# Editing a nanobody against an AraC family transcriptional regulator

The target was an AraC family transcriptional regulator from Bacteroidota.

Target sequence: MMVSDTTVQQAAKYILENLDRRGLSVHEVARAVYISERQFYRHLKKTTGMTPYLFIQKIRLQEAKHLADEKAVDSIEELARSVGYTRADHFVHLFSRKFGRHPQDILDS

Starting nanobody, numbered sequentially along the chain: QVQLQESGGGLVQAGGSLRLSCAASGSSVSKNDVTWYRQAPGKQREWVATMYSRGVALYASSVEGRFTLSRDNAKNTVYLQMNSLKPEDTAVYYCNLNKGRTNYWGQGTQVTVSS

Predicted starting complex, target first:
């Protein structure tokens, strides 16, 4: 077993460093932290209550909030792309649901 | 040498607040990842929250919305503001600094939340 106390932190770090990359997948994240996909599912559910898919989504949206707060991008399309979403409407839906605010309102503030 | 000193733990009633501090020496909190973990008696140590060097904070689902990380680079310190505390938050809280492949750990600070 190669799962350790720091596996969640390291998985999140890998995701943050690769957010805009095509093909970022649960399998790839698990490989990056040197565990099987099955071990990753079990460990993440046990320690965070999340599936790996939802964990990746959480990280994408949290980074998007960070970029918007910093005014690091000029548009919603750029914001969505920066965190790995190809459809801005889908991104806006998820972001607004999580943060209770439209991302354009944060960019304009 | 990297050293971490946690402080701010104690006994608090449910619904109360505490602020934990992790003061680092020998390495910068702004250039490394700083993580809080906690361990309750008889349980495995669990991830609580990480302040990544780039300034993004991530939280475990069980604490999101109640706990907030912040960082004071001038004091080389990471803070964990813990609000709306529950008896389930009772644990020893450990600070971890990840520098490259090396993890440095503090000695821990006890948080006890009474009902």
């Amino acid at each position: 077993m190669m799962v350790s106390d720091t596996t969640v932190q390291q998985a999140a770090k890998y995701i943050l460093e690769n957010l805009d990359r095509r093909g970022l997948s649960v399998h790839e994240v698990a490989r990056a932290v040197y565990i099987s996909e099955r071990q990753f599912y079990r460990h993440l559910k046990k320690t965070t209550g999340m599936t790996p898919y939802l964990f990746i989504q959480k990280i994408r949206l949290q980074e998007a909030k960070h970029l918007a707060d910093e005014k690091a991008v000029d548009s919603i399309e750029e914001l969505a792309r920066s965190v790995g979403y190809t459809r801005a409407d889908h991104f806006v839906h998820l972001f607004s649901r999580k943060f209770g605010r439209h991302p354009q309102d944060i960019l304009d503030s | 040498q990297v050293q971490l000193q946690e402080s701010g733990g104690g006994l608090v009633q449910a619904g109360g607040s505490l602020r934990l501090s992790c003061a680092a020496s020998g390495s910068s909190v702004s250039k490394n990842d700083v993580t809080w973990y906690r361990q309750a008696p008889g349980k495995q140590r669990e991830w609580v929250a990480t302040m990544y060097s780039r300034g993004v904070a991530l939280y475990a689902s069980s604490v999101e919305g109640r706990f907030t990380l912040s960082r004071d680079n001038a004091k080389n310190t990471v803070y964990l503001q813990m609000n709306s505390l529950k008896p389930e938050d009772t644990a020893v809280y450990y600070c971890n600094l990840n520098k490259g492949r090396t993890n440095y750990w503090g000695q821990g600070t006890q948080v006890t939340v009474s009902s």

All structures and binding effects described here were computed, and none was measured.

## Round 1: Lys31Ser + Gly55Met

The binder's Lys31, in CDR1, made no stable target contact, while Gly55, in CDR2, only grazed the target's His66. Set against the starting design, the variant was predicted to bind better and became the baseline.

Ser31 also stayed clear of the target, but Met55 lay against His66, and the binder's Leu58 gained contact with the target's Phe55 and Lys58. The added packing may have helped, although neither edit could be credited alone.

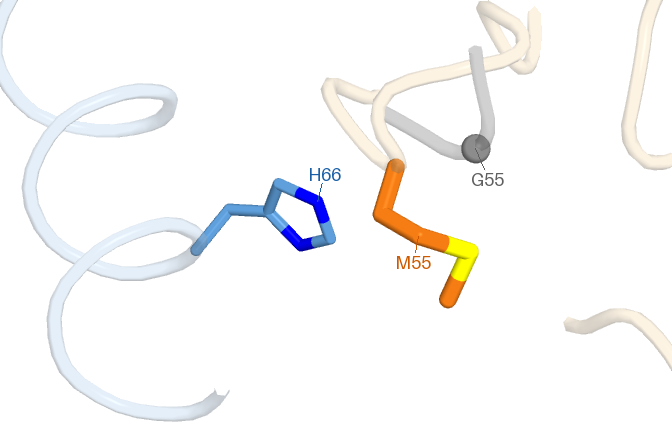
Gly55Met beside His66, with the old residue in gray, the new side chain in orange and target residues in blue. Dashes in these pictures mark polar contacts in a single prediction; the text follows the consensus of the predictions, so the two can differ.

## Round 2: Tyr52Arg + Ala57Leu

In CDR2, Tyr52 rested against the target's helical Gln9, Ala12, Lys13 and Leu16 and hydrogen-bonded to the Gln9 backbone. The Ala57 backbone bonded to target Gln62. With these edits, the modelled complex seemed far more loosely bound than the baseline.

No reliable binding pose emerged. Arginine plausibly suited this partly apolar patch poorly, bringing positive charge near Lys13.

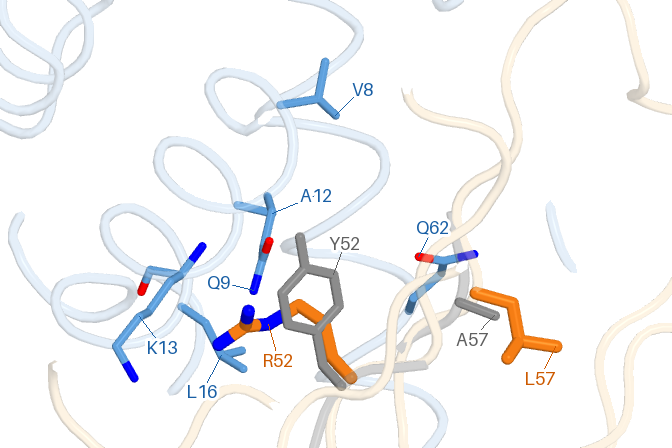
Tyr52Arg + Ala57Leu, with target Gln9, Ala12, Lys13, Leu16 and Gln62.

## Round 3: Asp33Tyr + Met55Asp

Asp33, in CDR1, formed a salt bridge with the target's Lys13, and Met55 touched target His66. The pair was expected to weaken binding and was not kept.

Tyr33 met Lys13 without pairing its charge, and Asp55 had no lasting contact. Either loss could have outweighed the new contacts between the binder's Arg54 and His66.

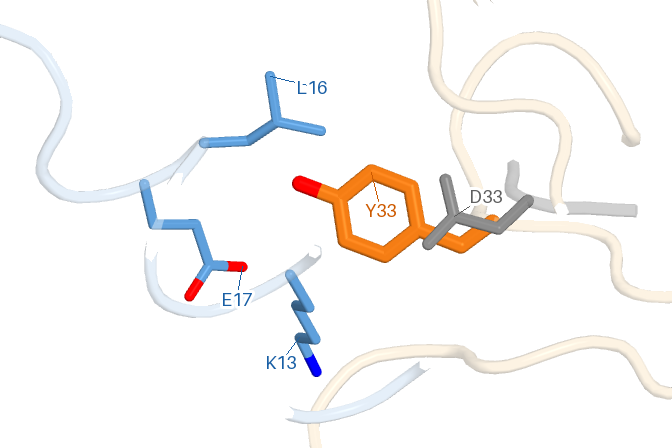
Asp33Tyr, with target Lys13, Leu16 and Glu17.

## Round 4: Asp33Tyr + Tyr59Thr

The salt-bridging Asp33 was again replaced, this time alongside CDR2's Tyr59, which brushed the target's Thr47 and Thr48. Predicted affinity decreased, and the baseline stood.

Tyr33 leaned on target Lys13 and Leu16, while Thr59 made no stable contact. As in round 3, the salt bridge disappeared and the binder's Tyr52 lost its bond to target Gln9, suggesting a shared cause at position 33.

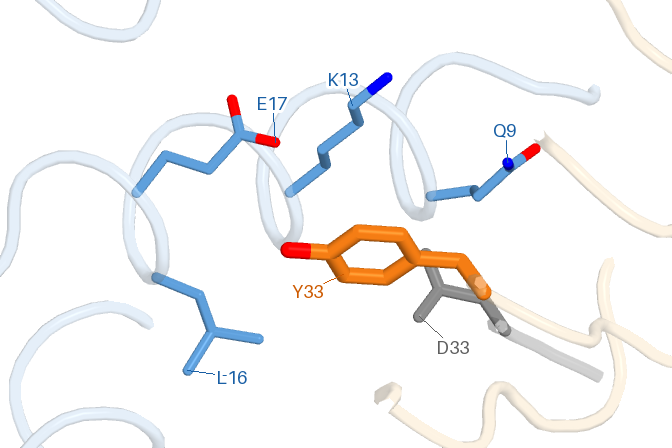
Asp33Tyr, with target Gln9, Lys13, Leu16 and Glu17.

## Round 5: Leu58Val

The binder's Leu58, in CDR2, sat against Phe55, Lys58 and Ile59 on a target helix. Compared with the baseline, the variant's predicted binding was inferior, and it was discarded.

Val58 retained only Phe55. The shorter side chain probably could not span this largely hydrophobic surface.

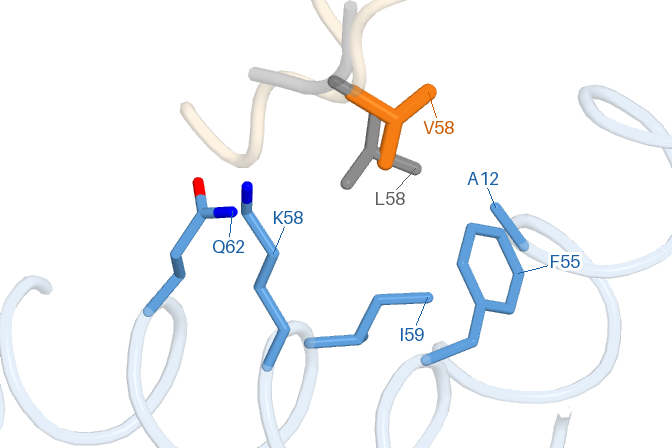
Leu58Val, with target Phe55, Lys58, Ile59 and Gln62.

## Round 6: Arg54Ser

Arg54, in CDR2, formed a salt bridge with the target's Glu63 and a hydrogen bond to its Leu16 backbone. With serine there, the modelled complex seemed about as tightly bound, so the baseline remained.

Ser54 hydrogen-bonded to Glu63 and, through its backbone, to target His66. These bonds apparently compensated for the lost charge pair.

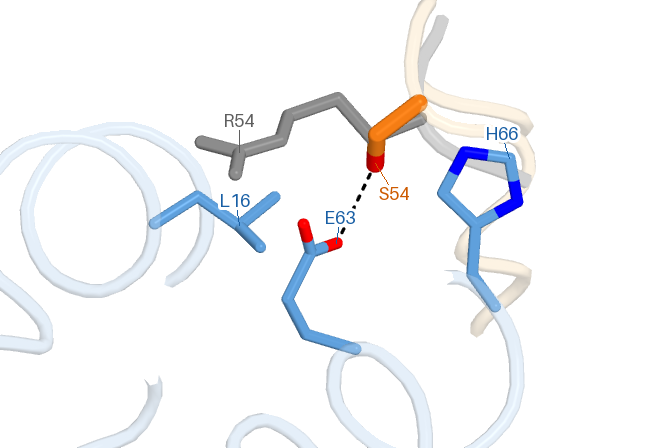
Arg54Ser, with target Leu16, Glu63 and His66.

## Round 7: Arg54Pro + Leu58Ser

The edits replaced Arg54, the partner of target Glu63, and Leu58, which covered the target's Phe55, Lys58 and Ile59. They were expected to weaken binding greatly and were rejected.

The variant could not be placed on the target with confidence. Proline cannot donate hydrogen bonds and may have distorted the loop, while serine offers little to a hydrophobic surface.

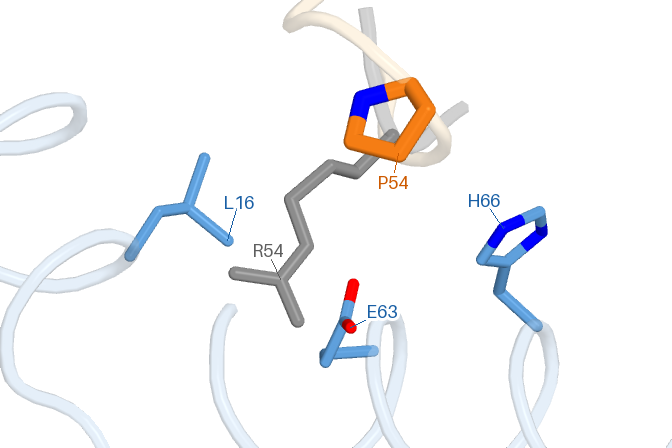
Arg54Pro, with the variant laid onto the earlier pose beside target Leu16, Glu63 and His66.

## Round 8: Val56Tyr + Ala57Glu

Val56, in CDR2, nestled against the target's Leu16, Gln62 and Glu63, and the Ala57 backbone bonded to Gln62. Computed affinity fell, leaving the baseline unchanged.

Tyr56 exchanged Glu63 for target Ile59, Glu57 only skimmed Gln62, and the binder's Met55 left target His66. The larger side chains may have unseated this stretch of the loop.

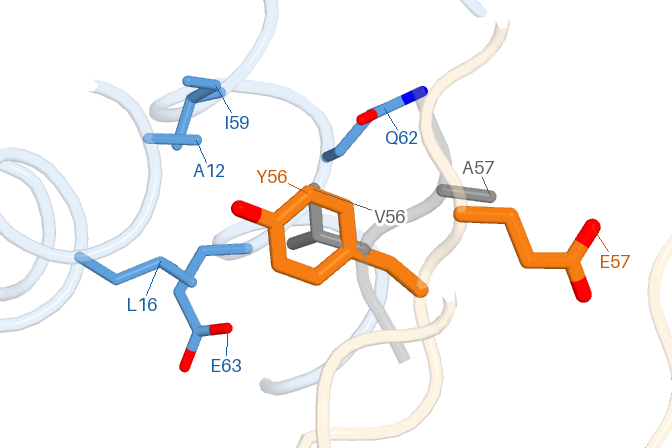
Val56Tyr + Ala57Glu, with target Leu16, Ile59, Gln62 and Glu63.

## Round 9: Thr50Lys + Tyr59Val

In CDR2, Thr50 touched the target's Gln9, and Tyr59 lay at the edge of target Thr47 and Thr48. Against the baseline, predicted binding was far inferior, and neither edit was retained.

The model gave no trustworthy pose. A long, charged lysine may not have fitted beside Gln9, though losing the tyrosine could also have mattered.

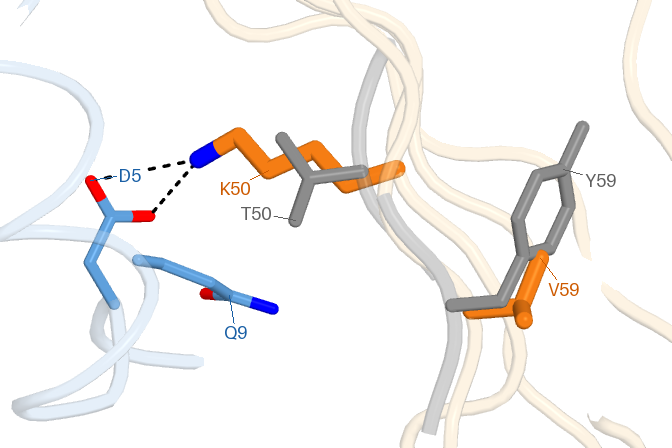
Thr50Lys + Tyr59Val, with target Asp5 and Gln9.

## Round 10: Met55Leu

The binder's Met55 rested on the target's His66. With leucine in its place, the modelled complex seemed more loosely bound, and the edit was dropped.

Leu55 still touched His66, so the contacts did not explain the decline.

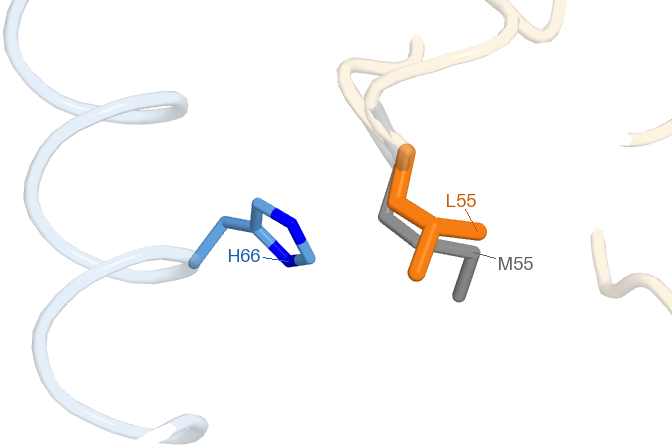
Met55Leu beside target His66.

## Round 11: Tyr52Phe

Tyr52 covered the target's Gln9, Ala12, Lys13 and Leu16, with a hydrogen bond to the Gln9 backbone. Removing its hydroxyl was expected to improve binding, and the variant became the baseline.

Phe52 kept Gln9, Ala12 and Leu16, and the binder's framework Ser61 gained a bond to the backbone of target Lys46. The ring probably mattered most here, and the hydroxyl's bond may not have repaid the cost of shedding water.

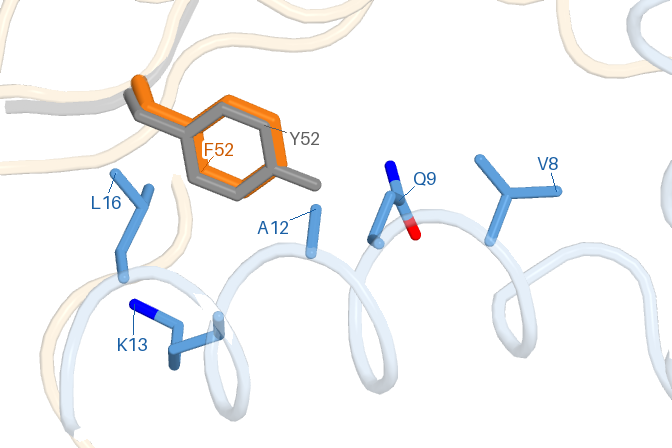
Tyr52Phe, with target Val8, Gln9, Ala12, Lys13 and Leu16.

## Round 12: Arg54Tyr + Val56His

Arg54 paired with the target's Glu63, while Val56 touched target Gln62 and Glu63. Predicted affinity dropped sharply, and the baseline was kept.

The pose shifted, with Tyr54 reaching target Lys13 and Glu17 and His56 meeting Glu63 and His66. The binder's Thr50 and Phe52 left target Gln9, and its Trp47 left target Thr48. Accommodating the new rings apparently cost established packing elsewhere.

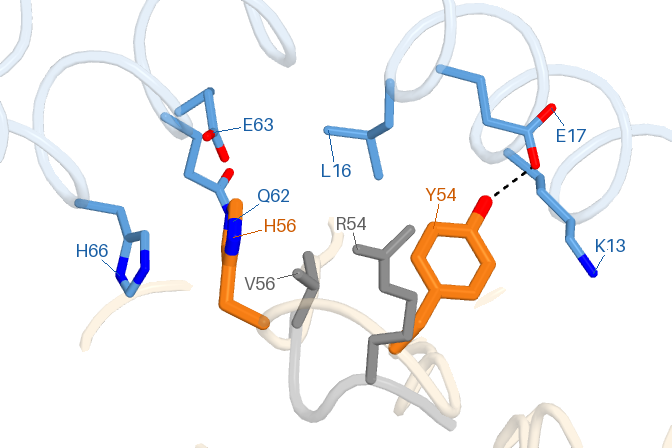
Arg54Tyr + Val56His, with the old binder laid onto the new pose beside target Lys13, Leu16, Glu17, Gln62, Glu63 and His66.

## Round 13: Ser30Ala

Ser30, in CDR1, had no persistent target contact. The variant's predicted binding was essentially indistinguishable from the baseline's, and it was not adopted.

Ala30 was likewise out of reach, which probably explained the indifference.

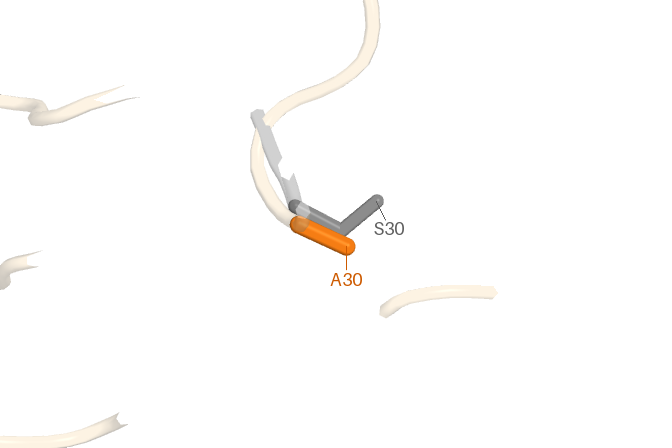
Ser30Ala, with no target residue close enough to draw.

## Round 14: Val34Ile

Val34, also in CDR1, did not engage the target. With isoleucine, the modelled complex seemed about as tightly bound, and valine stayed.

Ile34 made no stable contact either. The binder's Phe52 gained contact with target Lys13, to no evident benefit.

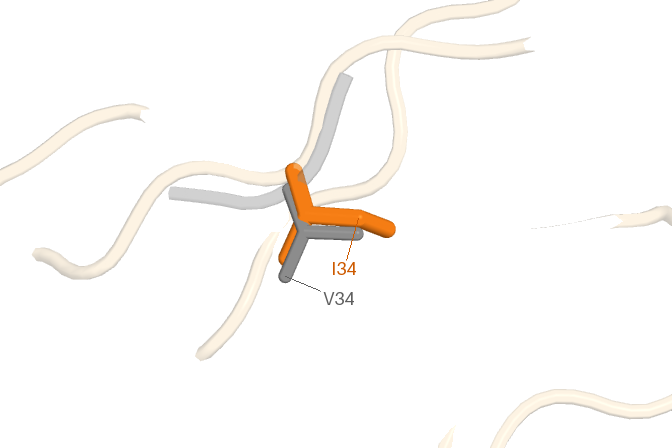
Val34Ile, with no target residue near enough to show.

## Round 15: Val56Ile + Tyr59Leu

Val56 lay against the target's Gln62 and Glu63, and Tyr59 lightly touched target Thr47 and Thr48. The pair was expected to weaken binding substantially and was set aside.

Ile56 kept those partners and added target Leu16, while Leu59 had no stable contact. This hardly explained so large a loss. Tyr59 may have supported the loop, since every variant lacking it fared worse, but it was never edited alone.

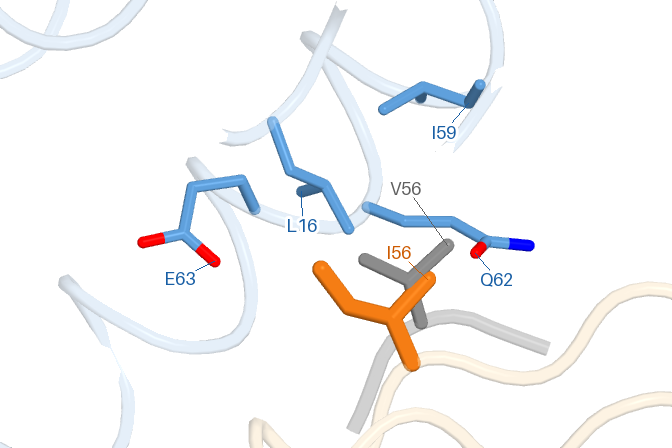
Val56Ile, with target Leu16, Ile59, Gln62 and Glu63.

## Round 16: Asp33Asn

Asp33, the salt-bridge partner of the target's Lys13, was replaced by its neutral amide. Computed affinity decreased steeply, so aspartate was retained.

Asn33 scarcely reached Lys13, and the pose shifted, taking the binder's Thr50 and Phe52 off target Gln9. Because the residues are similar in size, the charge probably anchored the pose, consistent with both Asp33Tyr rounds.

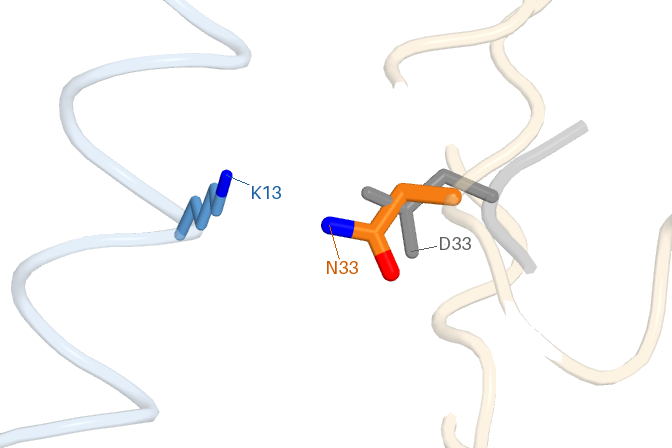
Asp33Asn beside target Lys13.

## Round 17: Met55Gly + Ala57Leu

Met55 lay on the target's His66, and the Ala57 backbone bonded to target Gln62. Set against the baseline, the variant showed superior predicted binding and was carried forward.

Gly55 bonded to His66 through its backbone, and Leu57 preserved the Gln62 bond. The binder's Phe52 and CDR3 Asn98 both gained contact with target Lys13. The loop may have settled more favorably, but the edits' contributions could not be separated. Methionine was evidently dispensable in this setting, and the tolerance of Leu57 pointed to Tyr52Arg as the likelier problem in round 2.

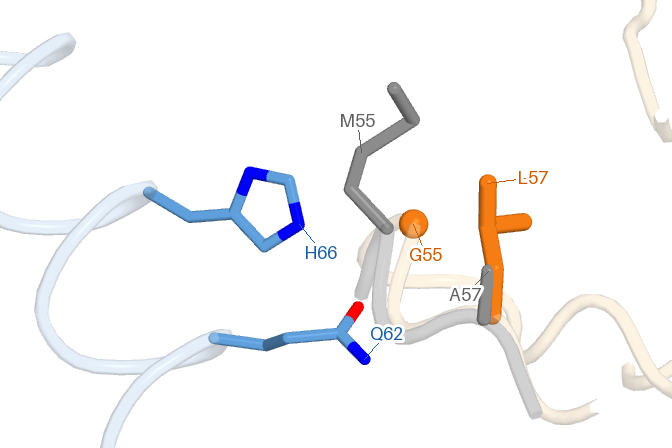
Met55Gly + Ala57Leu, with target Gln62 and His66.

## The resulting design and the target's preferences

The best design came from round 17 and carried Lys31Ser + Tyr52Phe + Ala57Leu, with position 55 back at glycine. It was predicted to bind far better than the start, with a confidently modelled interface.

Final sequence: QVQLQESGGGLVQAGGSLRLSCAASGSSVSSNDVTWYRQAPGKQREWVATMFSRGVLLYASSVEGRFTLSRDNAKNTVYLQMNSLKPEDTAVYYCNLNKGRTNYWGQGTQVTVSS

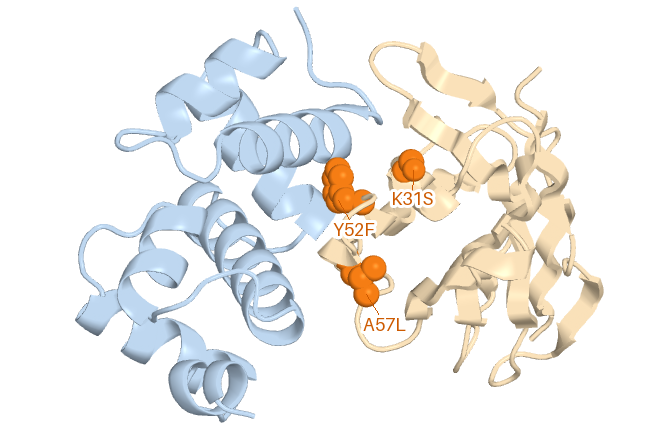
The final complex, with the target in pale blue, the binder in pale orange and side chains differing from the start as orange spheres.

The predictions favored a negative charge at binder position 33, facing target Lys13, and a plain aromatic ring at 52, over target Gln9, Ala12 and Leu16. At 58 they favored a hydrophobic side chain as long as leucine, reaching target Phe55 and Ile59. Position 54 accepted arginine or serine, both able to bond to target Glu63. Gly55 and Leu57 did well together, making backbone bonds to target His66 and Gln62, while positions 30 and 34 tolerated conservative edits.

The unedited framework completed the interface. The binder's Tyr37 and Arg45 met target Asp5, Trp47 lay against target Val8 and Thr48, and Glu64 paired with target Lys58.

The predictions most clearly disfavored neutralizing Asp33 or shortening Leu58. On the weaker evidence of paired edits, they also argued against positive charge at 50 or 52, proline or tyrosine at 54, anything larger than valine at 56, and replacing Tyr59.